Scientist: An arginine on a target loop lies among the nanobody's acidic side chains. The target is a winged helix-turn-helix domain-containing protein from Sphingomonas.

Its sequence is: MTLGDLRIDPVERRVEREGRAIALLPREYALLLHLARSAGRSIAREELLAAVWGLRFDPGTNVVEVHVSRLRAKLDRGFAAPMLVTDKGRGYRLIARADPQP

The starting nanobody is: QVQLVESGGGLVQVGGSLRLSCVVSGSVSNILSEGWYRQAPGKRREMVADIDKNGSPEYAGSVKGRFTISRDNAKKTSYLQMNNVKPEDTGVYYCRLLGDYSYWGQGTQVTVSS

The predicted pose of the binder on its target:
């Protein structure tokens, strides 16, 4: 699977951005894969809980937010164009193209 | 409102040293890292150095051993110490704050001359 500069190999669970390997823990990988399959769409916290953690209720923790933060640090640190964006009040989105610098 | 203001750019001779500063004003939650990026004419903006919330630095291979990133939390300021500069280091240097969003400064020009 290719999404802009991002390559995801679901068989070997390998992730690369611009040829740089991104080492993800299993839950971080599952989060990335779900966002990538819906690239460009804002995914609500509740959908991520169900899809990635198998939870159909709010656990009362910040587990989604913590994992998004960890994933963003690994995915976007060192790259000028962010790929994991927060849509305030709606959820999270993985964008396929690098935006121009401001 | 979050603002990042770079300073310390200018003309420097090959082999010389220069220190860039980036002052952050405003409130930012969930800071993951702070970094310095540069853009040469006709090239993409690229990472030079980055320091995460735990103080762990990362450098582009072309600057390792010559540049050092550091942070003064009390002053909300990051520094890029550039030593033994080369012509390839010429470009506009931007500071970046990575959090829930990416925040950028306006850039400061560094020109390395013979």
């Amino acid at each position: 699977m290719t999404l802009g500069d991002l390559r995801i190999d679901p068989v070997e669970r390998r992730v690369e951005r611009e040829g740089r390997a991104i080492a993800l823990l299993p839950r971080e990988y599952a989060l990335l894969l779900h966002l990538a399959r819906s690239a460009g769409r804002s995914i609500a916290r509740e959908e991520l809980l169900a899809a990635v953690w198998g939870l159909r209720f709010d656990p009362g923790t910040n587990v989604v937010e913590v994992h998004v933060s960890r994933l963003r640090a690994k995915l976007d640190r060192g790259f000028a164009a962010p790929m994991l964006v927060t849509d305030k009040g709606r959820g999270y989105r993985l964008i396929a193209r690098a935006d121009p610098q401001p | 409102q979050v603002q990042l203001v770079e300073s310390g750019g200018g003309l420097v001779q090959v082999g010389g040293s220069l220190r860039l500063s980036c002052v952050v004003s405003g409130s930012v939650s969930n800071i993951l890292s702070e970094g310095w990026y540069r853009q040469a004419p006709g090239k993409r903006r690229e990472m030079v150095a980055d320091i995460d919330k735990n103080g762990s630095p990362e450098y582009a291979g072309s600057v390792k051993g010559r540049f050092t990133i550091s942070r003064d939390n009390a002053k909300k300021t990051s520094y890029l110490q550039m030593n033994n500069v080369k012509p390839e280091d010429t470009g506009v240097y931007y500071c970046r704050l990575l959090g829930d969003y990416s925040y950028w400064g306006q850039g400061t020009q560094v020109t390395v001359s013979s």

Colleague: That is target R77, numbering each chain sequentially rather than by antibody convention. Every structure and outcome here is computed, not measured.

Scientist: The first step is S33E, in the binder's CDR1, where serine grazes target R77. Is it an upgrade?

Colleague: No, a predicted downgrade. The variant has no reliable pose, so contacts cannot explain why.

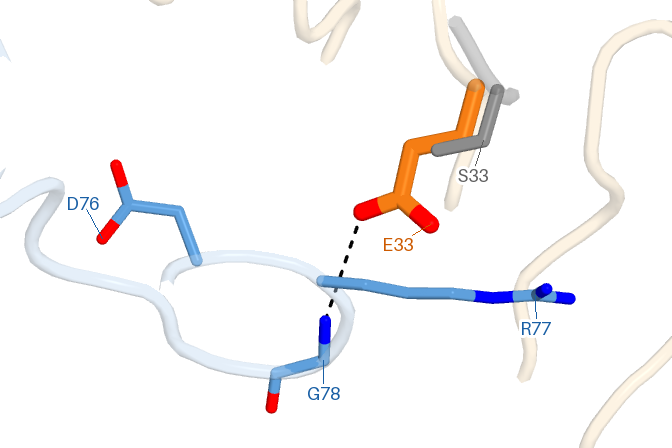
S33E near target D76, R77 and G78, with the old side chain gray, the new one orange and target residues blue. Dashes in these pictures mark polar contacts in a single prediction; the text goes by what most predictions agree on, which may be fewer bonds.

Scientist: P57T changes a CDR2 proline that brushes target R77. What is the net effect?

Colleague: Essentially none is predicted, so the parent sequence stays. Threonine is equally peripheral, and the loss of binder D50's backbone hydrogen bond to R77 seems tolerated.

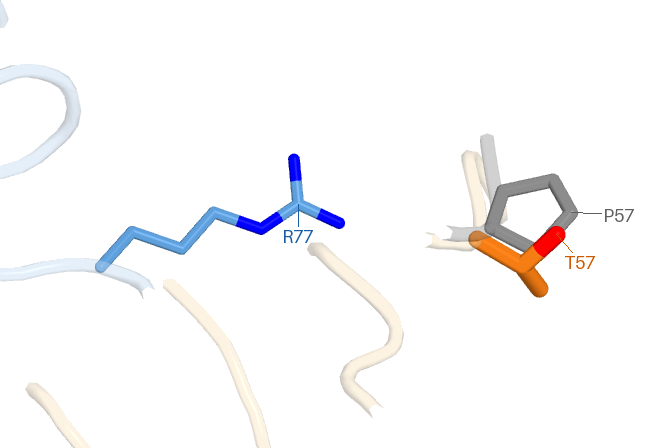
P57T beside target R77.

Scientist: CDR3's G99 hardly reaches target R72. If I order G99A, should I expect better or worse binding?

Colleague: Better; predicted binding improves, and G99A enters the parent sequence. The contact stays marginal, so perhaps alanine helps by restricting the loop's flexibility.

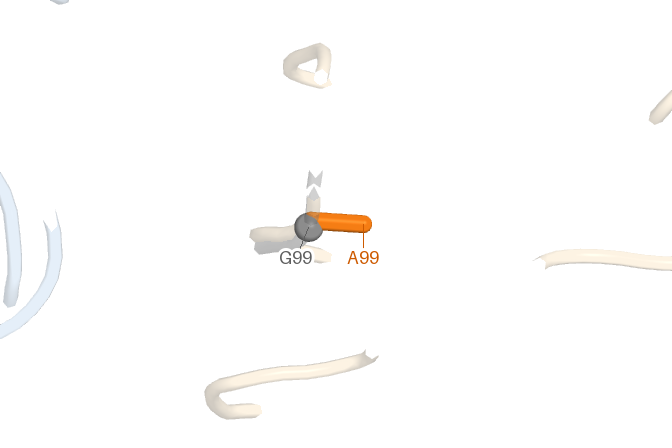
G99A, with no target residue near enough to draw.

Scientist: CDR2's D52 lies against target R77 and forms a salt bridge with it. How would you characterise D52Y?

Colleague: Very unfavourable: predicted binding suffers greatly. No dependable pose emerges; tyrosine removes the negative charge and may crowd the arginine.

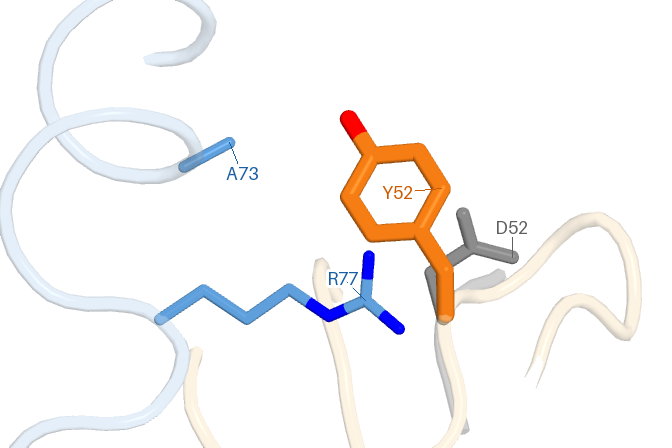
D52Y with target A73 and R77.

Scientist: CDR1's L32 rests on the target helix at R72 and A73. Would L32K bind better or worse?

Colleague: Worse than the parent sequence, as modelled. Lysine keeps only A73, perhaps repelled by R72. Contacts shift elsewhere: binder D100 gains a hydrogen bond to target S69, for instance, while binder E58 loses its salt bridge to R77.

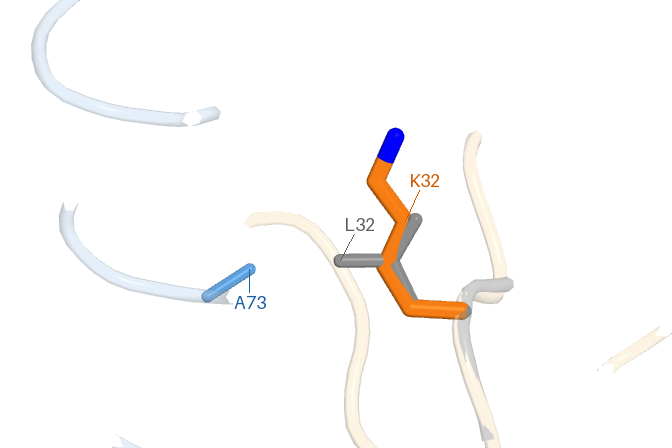
L32K near target A73, with the old binder laid onto the new pose.

Scientist: CDR2's D50 holds target R77 through packing, a salt bridge and a backbone hydrogen bond. Does D50Y retain less affinity?

Colleague: Yes, far less is predicted, with no convincing placement. As at position 52, a bulky neutral ring probably cannot replace a compact carboxylate.

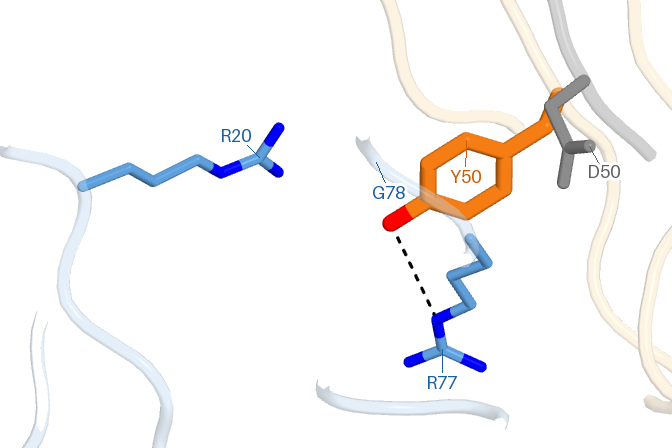
D50Y with target R20, R77 and G78.

Scientist: CDR2's E58 forms salt bridges with target R20 and R77, and CDR3's Y101 leans on target strand residue T86. Is E58L+Y101Q an upgrade?

Colleague: No, a predicted sideways move, and neither is kept. L58 lies against R77, while Q101 has no lasting target contact. The lost interactions may be dispensable, or the mutations may offset each other.

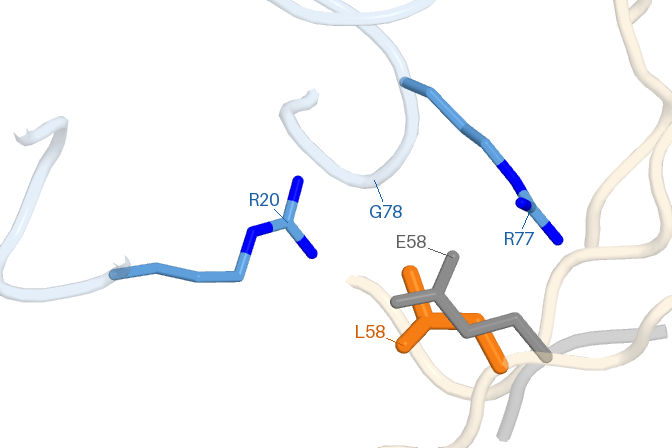
E58L with target R20, R77 and G78.

Scientist: D52T alters the binder aspartate paired with target R77. What is the net effect?

Colleague: A net loss in predicted binding. Threonine still touches R77 but cannot form the salt bridge, suggesting that charge matters beyond fit.

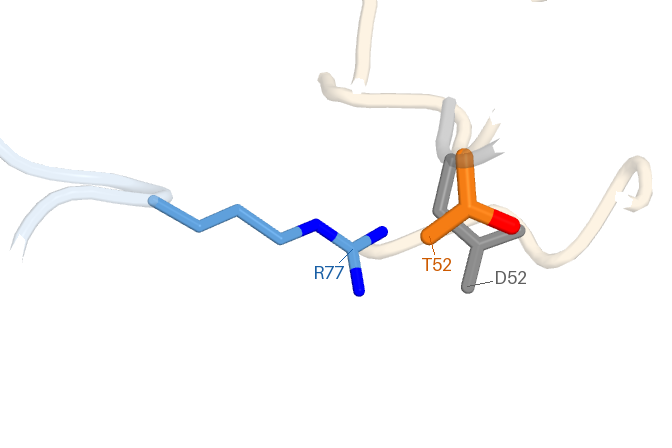
D52T beside target R77.

Scientist: Suppose I order D52Q, replacing that same partner of R77. Better or worse?

Colleague: Much worse; predicted binding drops sharply, and the pose is uncertain. Glutamine and tyrosine both fare worse than threonine, so added size probably compounds the missing charge.

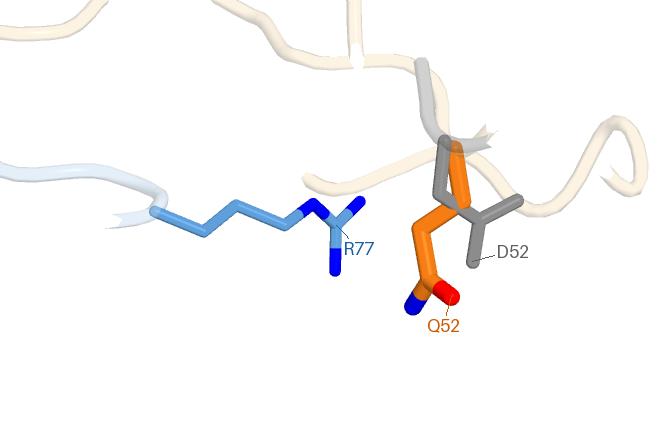
D52Q beside target R77.

Scientist: CDR3's R96 hydrogen-bonds to the target backbone at D76 and F79. How would you describe R96F?

Colleague: Strongly unfavourable for modelled binding, with no trustworthy pose. Phenylalanine's side chain cannot donate hydrogen bonds, which likely frees an anchor on the target loop.

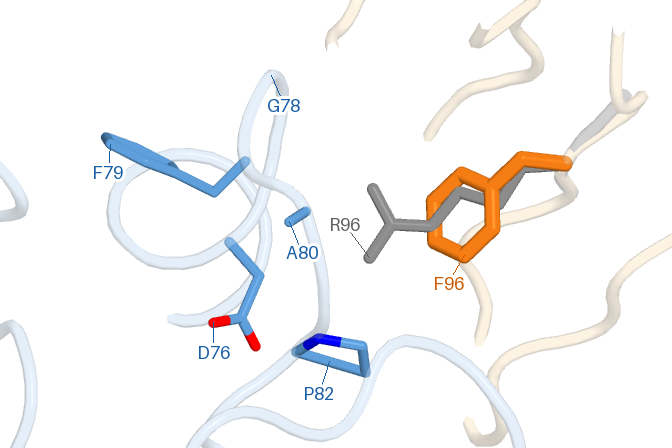
R96F with target D76, G78, F79, A80 and P82.

Scientist: Binder S33 and P57 both skim target R77. Would S33D+P57L bind better or worse?

Colleague: Better, by prediction, and both join the parent sequence. Each still only skims R77, while binder Y37 and R96 lose hydrogen bonds to target G78 and D76 respectively, and binder L98 leaves R77. The contacts don't explain the gain. Aspartate might supply useful charge where the longer glutamate fits poorly, but neither mutation can be credited alone.

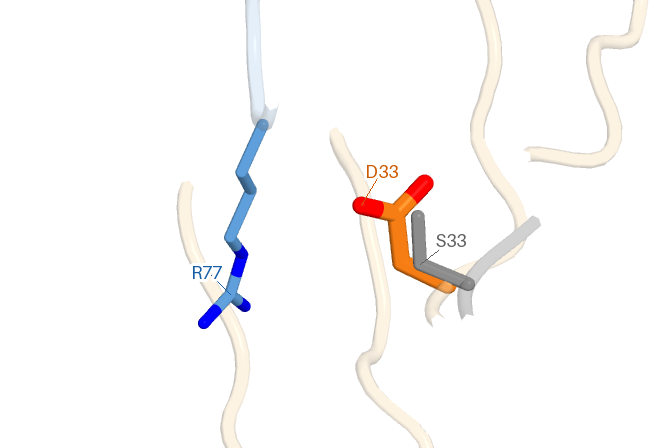
S33D beside target R77.

Scientist: CDR3's D100 has a salt bridge to target R72 and a backbone hydrogen bond to target T86. Does D100E retain less affinity?

Colleague: No, it is expected to hold more, and it is carried forward. E100 instead makes a backbone hydrogen bond to R72 and rests against T86. Its extra length may suit the space between helix and strand, even without the salt bridge.

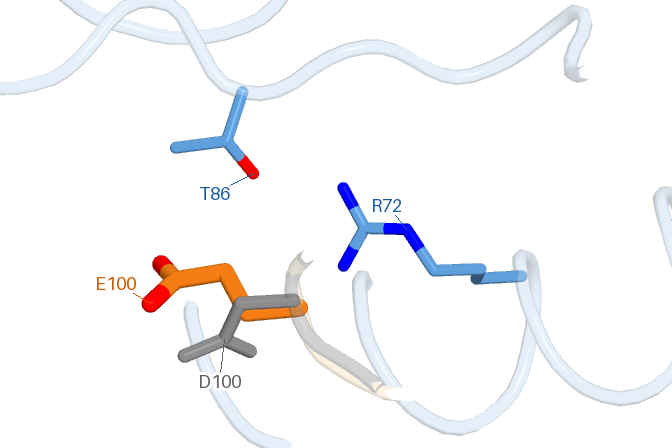
D100E with target R72 and T86.

Scientist: Binder E58 now lies against target R77, keeping its salt bridges to R20 and R77. Is E58Q an upgrade?

Colleague: Yes, a predicted upgrade, giving a new parent sequence. Glutamine keeps the R77 packing without the bridges. With binder D33, D50 and D52 already near that arginine, a further acid may cost more in repulsion and lost hydration than it returns.

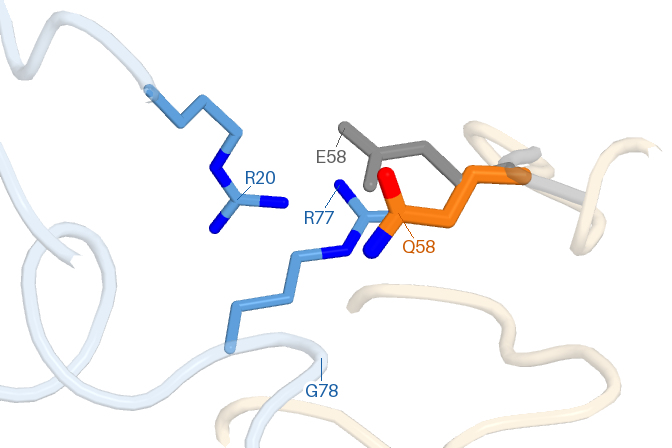
E58Q with target R20, R77 and G78.

Scientist: Binder R96 still hydrogen-bonds to the backbone of target F79. What is the net effect of R96Y?

Colleague: A large predicted loss, with no settled pose. Tyrosine's hydroxyl offers no rescue, so both aromatics probably lack arginine's charge and flexible reach toward backbone carbonyls.

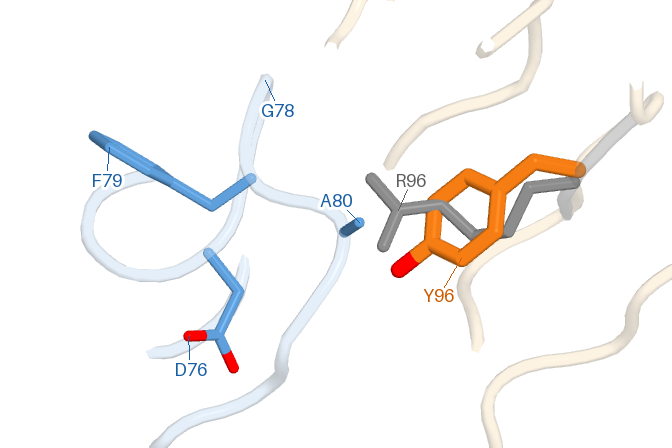
R96Y laid onto the earlier design's pose, with target D76, G78, F79 and A80.

Scientist: I'm considering L32E, replacing the binder leucine on target R72 and A73. Does it bind better or worse?

Colleague: Far worse, in the prediction. Glutamate keeps both contacts and hydrogen-bonds to target S69, as does binder K53. However, binder N30 loses its bond to S69, and binder E100 and Y101 lose their packing against target T86. Since either charge hurts at position 32, this helix patch probably prefers a nonpolar partner.

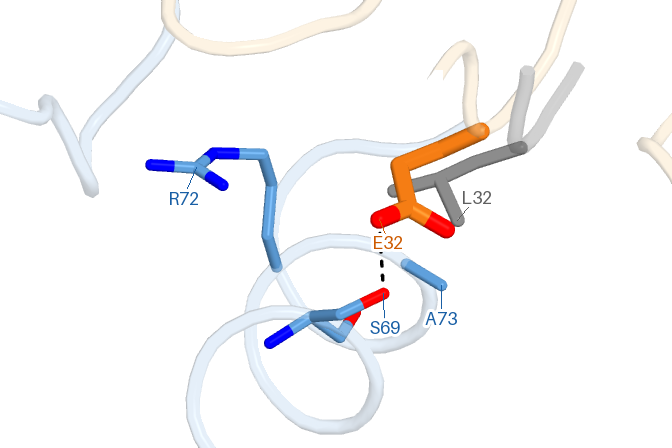
L32E with target S69, R72 and A73.

Scientist: Binder Q58 rests on target R77, while binder E100 contacts target R72 and T86. How would you characterise Q58L+E100D?

Colleague: Unfavourable: computed binding suffers. L58 still meets R77, D100 recovers its R72 salt bridge and T86 backbone bond, and binder Y37 gains a hydrogen bond to target F79's backbone. Undoing D100E plausibly contributes, but this step cannot separate the mutations.

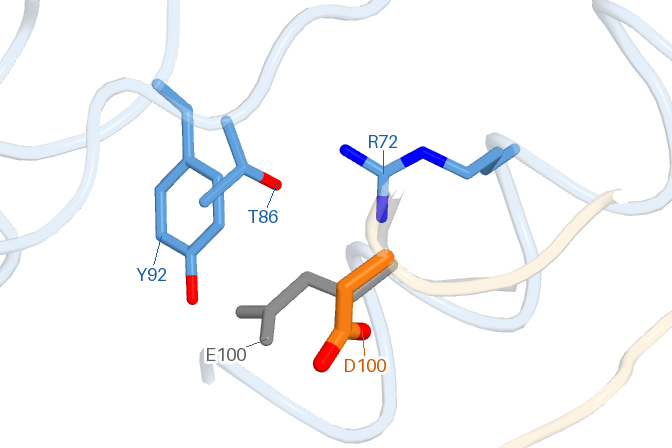
E100D with target R72, T86 and Y92.

Scientist: Which design comes out best overall?

Colleague: The one carrying S33D+P57L+E58Q+G99A+D100E. It is predicted to bind far better than the start, with a confidently modelled interface.

Its sequence is: QVQLVESGGGLVQVGGSLRLSCVVSGSVSNILDEGWYRQAPGKRREMVADIDKNGSLQYAGSVKGRFTISRDNAKKTSYLQMNNVKPEDTGVYYCRLLAEYSYWGQGTQVTVSS

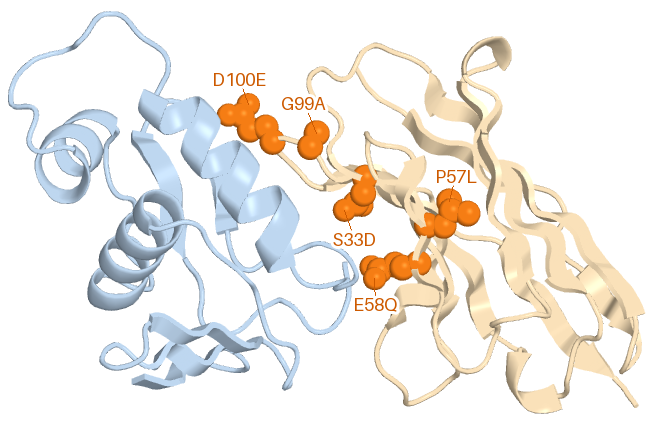
The final complex, target pale blue and binder pale orange, with side chains that differ from the start as orange spheres.

Scientist: So what does this target want from a binder?

Colleague: The predictions favour short acids at binder positions 50 and 52 around target R77, arginine at 96 reaching the target loop's backbone, and nonpolar leucine at 32 against the helix. Framework Y37, R45, M47 and W104 cover target G78 to A80, and binder R44 pairs with target E18, though no step tests these.

Around that core, they favour neutral, polar glutamine at 58, alanine at 99, glutamate at 100, and D33 with L57 as a pair. They disfavour aromatics at 50, 52 or 96, neutral replacements at 52, and either charge at 32. Salt bridges need judging individually: predicted binding falls when D52's goes, yet rises with mutations that give up those at 58 and 100.